Scientist: The target is an aminoglycoside phosphotransferase domain-containing protein, possibly just one domain of it, and the binder is a nanobody.

Target sequence: MDREVLEFIIVPPFDRRHEITNSKERMEHYLGNRFPGYSFKLLPFAPVGDEDDFRVLPVMNFIDGEGVSRMCEEPRRWFIQEIADACMEFHQAPLKRFVA

Starting binder: EVQLVESGGGVVQPGGSLRLSCAASGFFWSEEYMYWYRQAAGIERELIARISNKRNFYYVDSVKGRFTISRDNSENTMYLQMNSLRAEDTGLYYCAKREMGDGGISKRRIWGQGTLVTVSS

This is the structural model for those sequences.
């Protein structure tokens, strides 16, 4: 029984991790609003990543109705790229636009 | 391995036109996004245009209406037609894509070497 991925882990670029850590909740909220029905978790200190781009990691497992862990259907490449581009848009936006 | 090679840069006067090409190899084009960036001296690289495998387009406001991105999947080549060039368009132009891993994981961005565009009177 295949289900789509509903949760994504976001790893910010190494060169900006401190700045992005201070806006973690705002960025997660922005992504949730941009992609309704999906959830996003920012991990600013993950041991992997890229120098100058976000890495998007789908959470490939879910627990079915019998409590068994099963694999999700692989997300479409274009959707992963839409998420990564949205992350870059938030990261490059003027600070005034994101003051709560 | 994935390789991107830009060409078509040169010197033009303001108001002139250039067509840049990005020859791509080492990947299957299905569902891949391709990007044009530019970098002026002393500035970070700027995304200027994006094309998806469905021909959906994005342009930064400063080039909208003047630049056109396109792709030819049979030739594995992406193009940037640049019209009405201005002095501020001067810079090193890069094509780029994201490397995609198994399981739908996005990886590093892959860059070409760049092609220089100079707009001067």

Where do they meet?

Colleague: The site spans the target's helix from R77 to Q92, its strand from R55 to P58, and nearby loops. Numbering runs sequentially along each chain, without an antibody scheme. The structures are computed, so every binding effect is a prediction rather than a measurement. Each variant is compared with the template, the best design so far, from which it is made.

Scientist: What does G101N/G104A do to affinity?

Colleague: It reduces predicted affinity. In CDR3, G101 grazes target R77 and the G104 backbone hydrogen-bonds to target E74. The variant has no reliable pose. Glycine may allow a loop shape that larger residues resist.

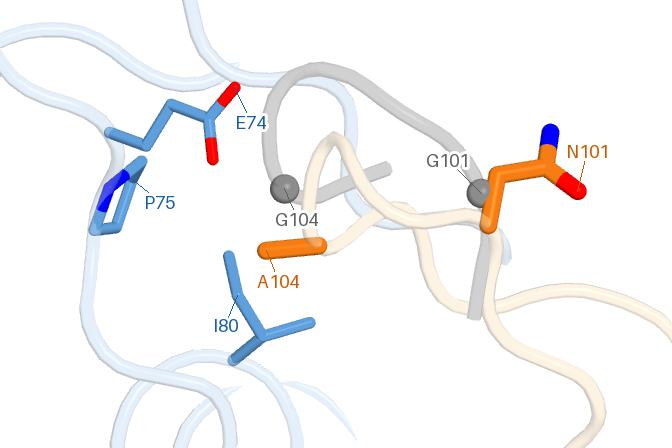
Binder G101N/G104A near target E74, P75 and I80, with old side chains gray, new ones orange and target residues blue. Only one of the repeated predictions is pictured each time, with dashes for its possible hydrogen bonds; the description keeps to bonds found in a majority of the models.

Scientist: Is binding lower or higher after Y33W/G104M?

Colleague: Much lower, as modelled. Y33 in CDR1 lies against target W78, Q81 and E82 and hydrogen-bonds to E82. Tryptophan lacks that hydroxyl, and methionine adds bulk to CDR3. Either could matter, but the variant's placement is uncertain.

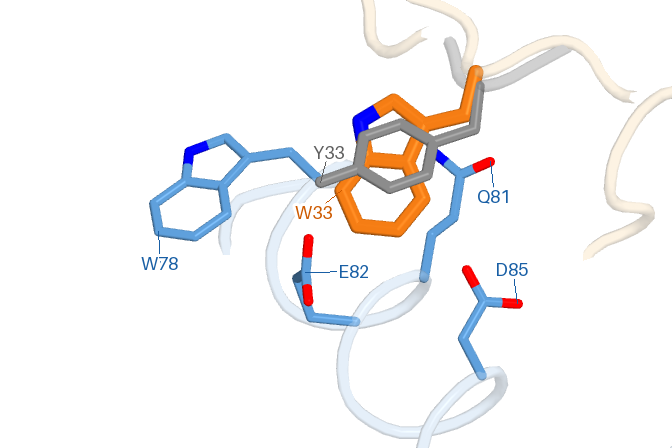
Binder Y33W, overlaid on the template's pose, beside target W78, Q81 and E82.

Scientist: Is R50N/S106M worse at binding than the template?

Colleague: Yes, it is predicted to be worse. R50 in CDR2 forms salt bridges with target E82 and D85, which neutral asparagine cannot make. S106 in CDR3 hydrogen-bonds to the backbone of target V56, where methionine might be cramped. The new contacts are unresolved.

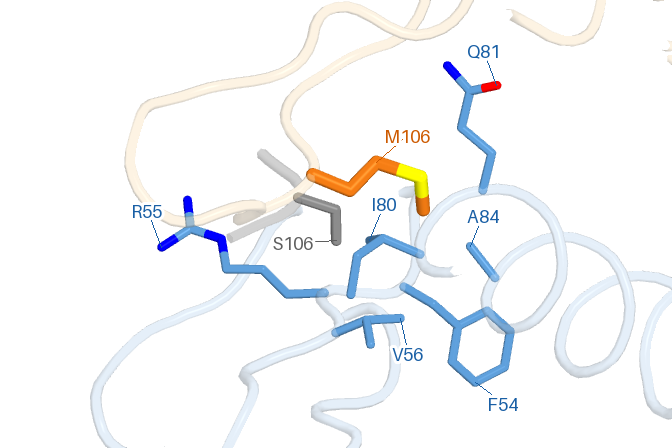
Binder S106M near target V56, I80 and A84.

Scientist: Where does E32N/G104D stand relative to the template?

Colleague: Behind it in predicted binding. E32 in CDR1 pairs with target R77, and asparagine removes its charge. G104D puts an acid where the binder meets target E74, so repulsion is plausible, though no dependable pose shows it.

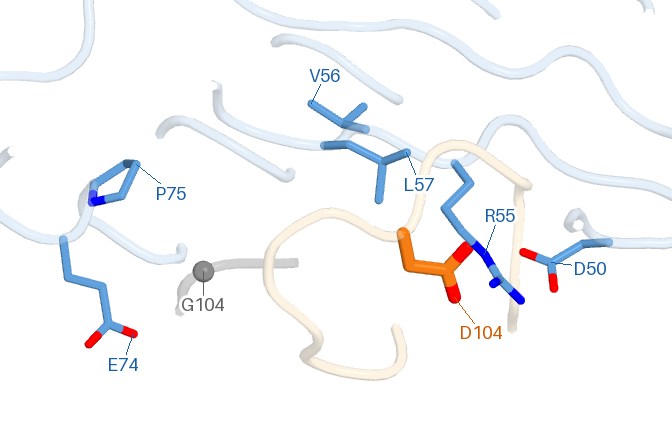
Binder G104D, overlaid on the template's pose, near target V56, E74 and P75.

Scientist: Is E32W/M100W tolerated without loss of affinity?

Colleague: No, computed affinity drops. Tryptophan cannot replace E32's salt bridge, and it may be too bulky where M100, in CDR3, rests against target R77, I80 and Q81. Where either ring settles is unclear.

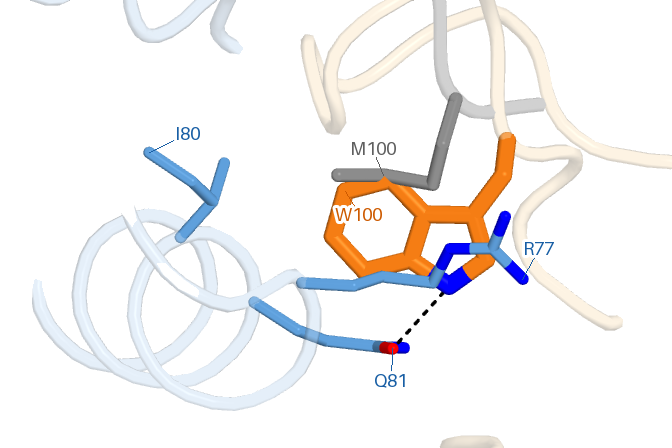
Binder M100W beside target R77, I80 and Q81.

Scientist: I need a binder at least as good as the template. Does Y33S/G104K clear that bar?

Colleague: No, it is predicted to fall short. Serine probably cannot cover target W78 and E82 as tyrosine does, and lysine replaces a flexible CDR3 glycine. The variant cannot be placed reliably, and the two effects are inseparable.

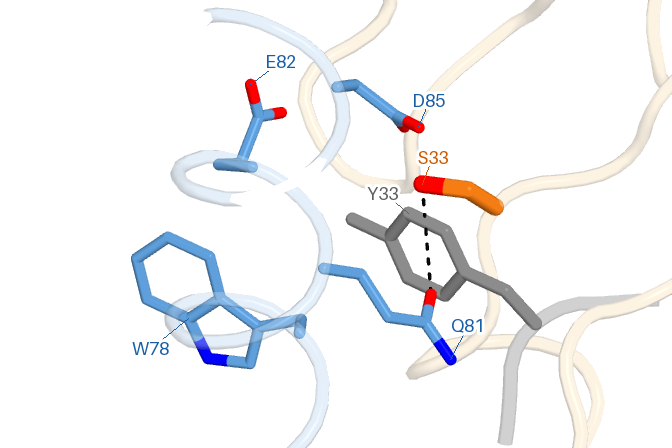
Binder Y33S beside target W78, Q81 and E82.

Scientist: What does S30D/S52R do to affinity?

Colleague: It raises predicted affinity greatly, and this variant becomes the template. In CDR2, S52 has no steady contact, whereas R52 lies against target W78. Arginine's flat, charged end suits an aromatic ring, which may explain the gain. Position 30 in CDR1 has no steady contact before or after, but could act indirectly. Elsewhere, binder E32 and R98 gain contact with target Q81, while binder E31 loses hydrogen bonds to target R77 and Q81.

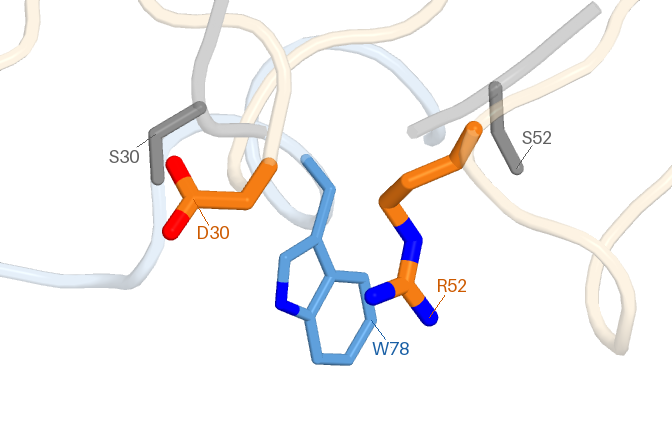
Binder S30D/S52R, shown with target W78.

Scientist: Is binding lower or higher after G104I/I105V?

Colleague: Far lower in the prediction. Binder G104 now just brushes target V56, P58, E74 and I80, while its neighbor I105 rests on target L57. A branched residue might distort the loop, and valine has less reach, but no trustworthy pose emerges.

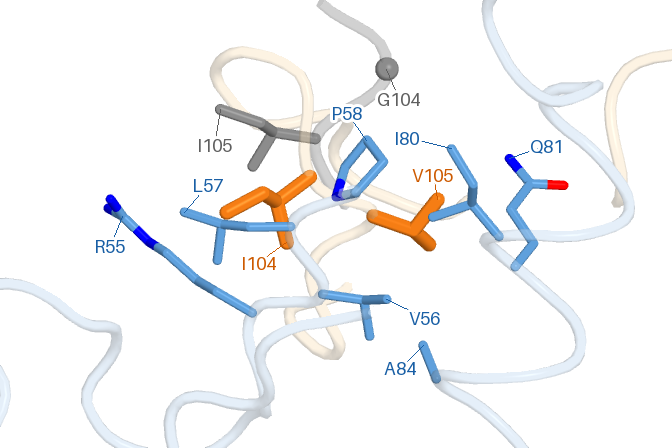
Binder G104I/I105V, overlaid on the template's pose, near target V56, L57, P58 and I80.

Scientist: Is E32Y/Y35T worse at binding than the template?

Colleague: Yes, far worse as modelled. These CDR1 substitutions remove the acid that pairs with target R77 and shorten the side chain that hydrogen-bonds to target D85. With the new pose uncertain, neither can be singled out.

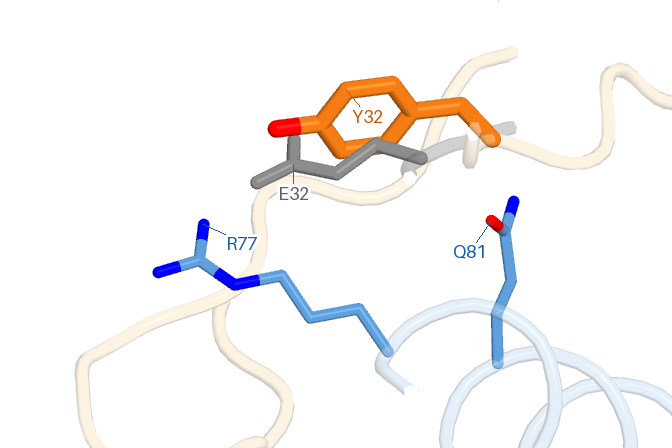
Binder E32Y beside target R77 and Q81.

Scientist: Where does R52H/G104I stand relative to the template?

Colleague: Far behind in predicted binding. Histidine is shorter than arginine and mostly neutral, so it may suit target W78 less well. Binder G104, with only glancing contacts, is also replaced again. There is no reliable pose to check either explanation.

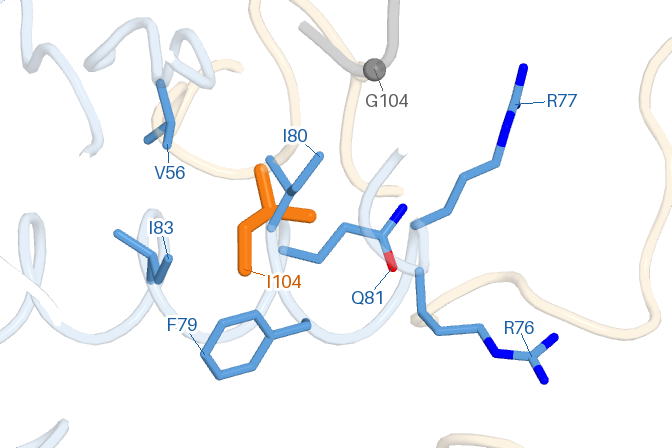
Binder G104I, overlaid on the template's pose, near target V56, R77 and I80.

Scientist: Is Y33N/G103S tolerated without loss of affinity?

Colleague: No, predicted affinity falls sharply. Binder N33 hydrogen-bonds to target Q81, but loses tyrosine's packing against target W78, Q81 and E82 and its bond to E82. Position 103 in CDR3 only skims the target either way, so the missing ring seems the likelier cause.

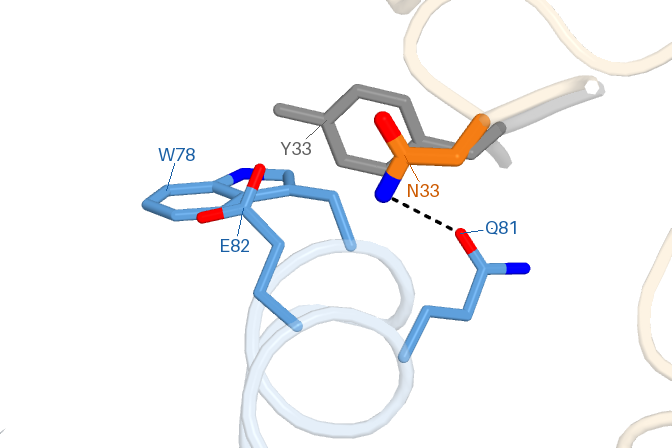
Binder Y33N beside target W78, Q81 and E82.

Scientist: Does Y35F/R108A at least match the template?

Colleague: No, it is expected to fall far short. Phenylalanine lacks the hydroxyl that bonds to target D85. R108 in CDR3 lies against target D50 and hydrogen-bonds to it through its backbone, and alanine offers that acid little surface and no positive charge. The variant's own contacts are uncertain.

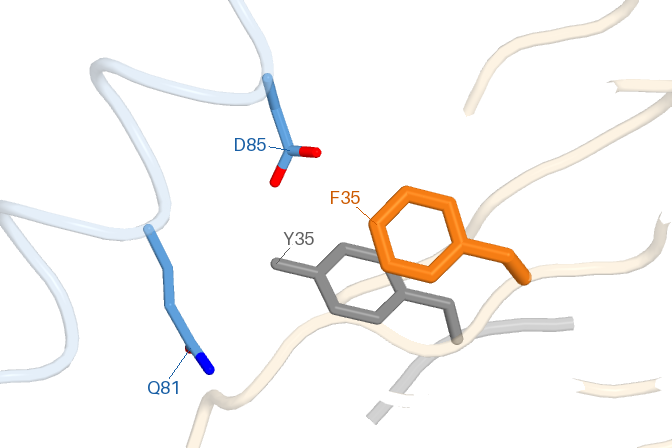
Binder Y35F beside target Q81 and D85.

Scientist: What does E32D/S106A do to affinity?

Colleague: It raises computed affinity, and both substitutions join the template. Binder D32 keeps the salt bridge to target R77 and hydrogen-bonds to target Q81, which glutamate only leans on. Binder A106 keeps the backbone pairing with target V56 and now packs against target I80, a good partner for a methyl group. Binder R109 gains contact with target M88, while binder M100 leaves target I80. Either substitution, or both, could be responsible.

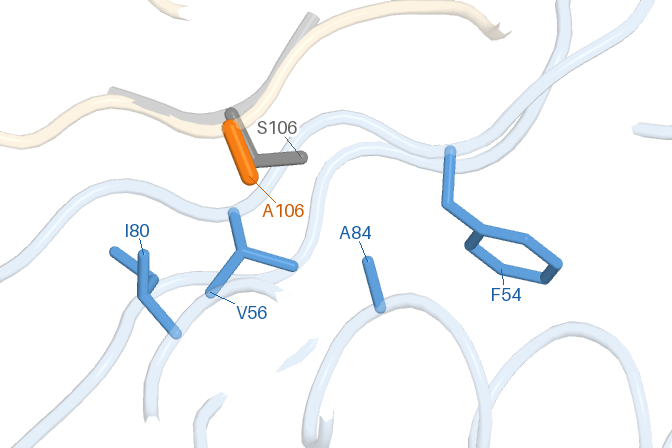
Binder S106A near target F54, V56, I80 and A84.

Scientist: Is binding lower or higher after M100Y/R109V?

Colleague: Much lower, by prediction. Binder Y100 adds contact with target I80, but V109 in CDR3 merely touches target D53, losing arginine's salt bridge and backbone hydrogen bond there and its contact with target M88. Binder A106 also loses its hold on target V56 and I80. Those losses probably outweigh the gains.

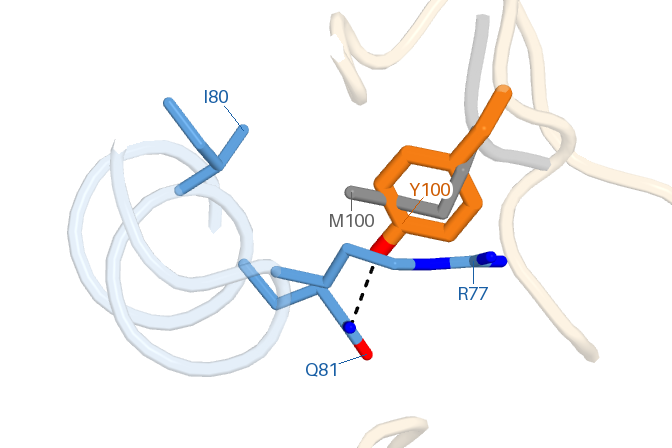
Binder M100Y beside target R77, I80 and Q81.

Scientist: Is R52S/K107T worse at binding than the template?

Colleague: Yes, it is predicted to be far worse. Binder position 52 loses its contact with target W78. In CDR3, K107 lies against target R55 despite their like charges, whereas threonine hardly reaches it. This supports a role for R52, although K107T may share the blame.

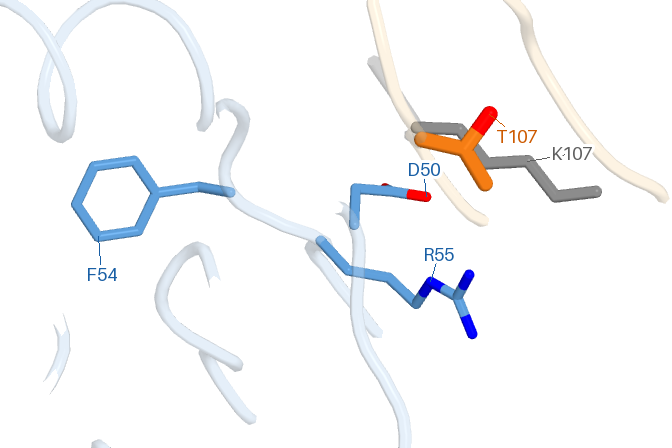
Binder K107T near target D50, F54 and R55.

Scientist: Where does Y35D/R50K stand relative to the template?

Colleague: About level in predicted binding, so the template stays. Binder K50 keeps arginine's salt bridge to target D85. Binder D35 trades tyrosine's hydrogen bond and packing for a like charge beside that same acid. The contacts don't explain why this costs so little.

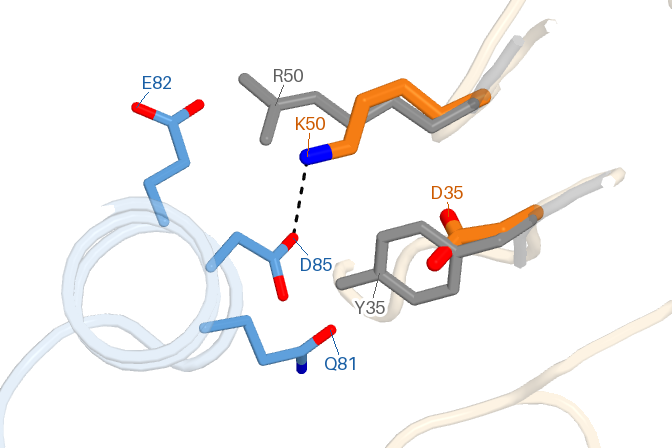
Binder Y35D/R50K near target Q81, E82 and D85.

Scientist: Is I105L/R108Y tolerated without loss of affinity?

Colleague: No, the modelled loss is large. Leucine changes the branching of the side chain against target L57, and tyrosine removes a positive charge beside target D50 and D53. Shape or charge could be responsible, but the variant has no dependable pose.

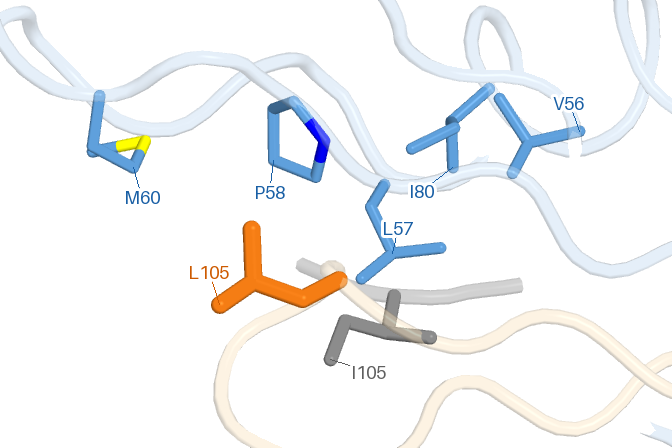
Binder I105L, overlaid on the template's pose, near target V56, L57 and P58.

Scientist: I still need to match the template. Does Y33N/G104I clear that bar?

Colleague: No, its predicted binding falls far short. Binder N33 contacts target Q81 and D85 but gives up target W78 and E82, and binder E31 also comes away from W78. I104 makes no steady contact where glycine brushes the target, so its bulk apparently offers nothing in return.

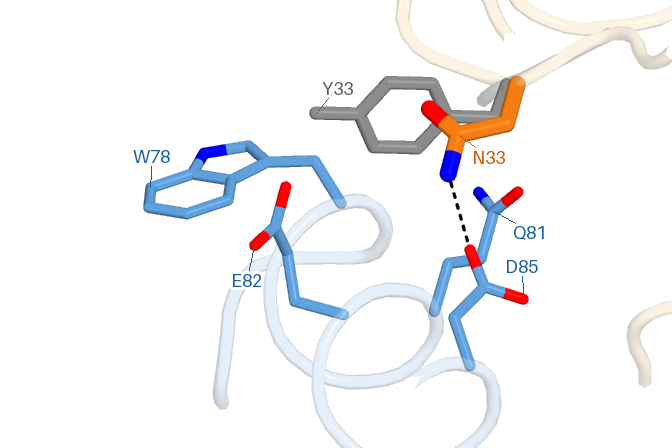
Binder Y33N beside target W78, Q81, E82 and D85.

Scientist: Which design is best overall?

Colleague: The one carrying S30D/E32D/S52R/S106A. It is predicted to bind far better than the start, with a confidently modelled interface.

Final binder: EVQLVESGGGVVQPGGSLRLSCAASGFFWDEDYMYWYRQAAGIERELIARIRNKRNFYYVDSVKGRFTISRDNSENTMYLQMNSLRAEDTGLYYCAKREMGDGGIAKRRIWGQGTLVTVSS

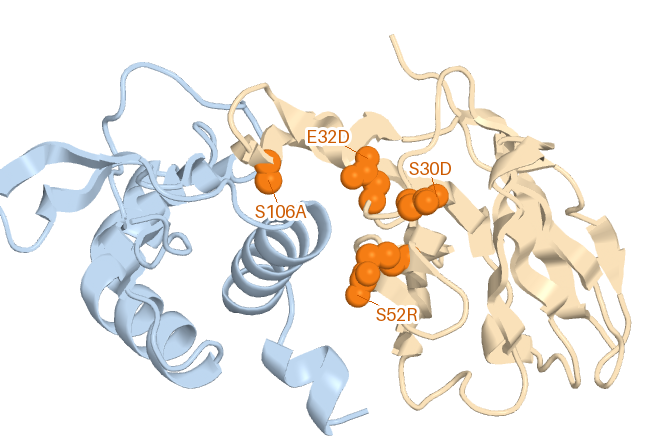
The whole final complex, with the target pale blue, the binder pale orange and side chains that differ from the start as orange spheres.

Scientist: So what does this target want from a binder?

Colleague: Along the target's helix, the predictions favor covering W78 with binder Y33 and R52. They favor acids at binder 31 and 32 facing target R76 and R77, and methionine at binder 100 against target R77 and Q81. The target's acids are met by positive side chains: binder R98, R108 and R109 around target D50 and D53, and binder R50 and R98 at target D85. Lysine can serve at binder 50, at least alongside Y35D, so Y35 is not indispensable.

Along the target's strand, they favor binder I105 against target L57, and a small residue such as alanine at binder 106, pairing its backbone with target V56. Keep glycine at binder 104, since every variant replacing it fares worse, perhaps through loop shape. Avoid shrinking binder Y33, removing the complementary charges or crowding CDR3. Because the substitutions all come in pairs, each single-position preference remains an inference.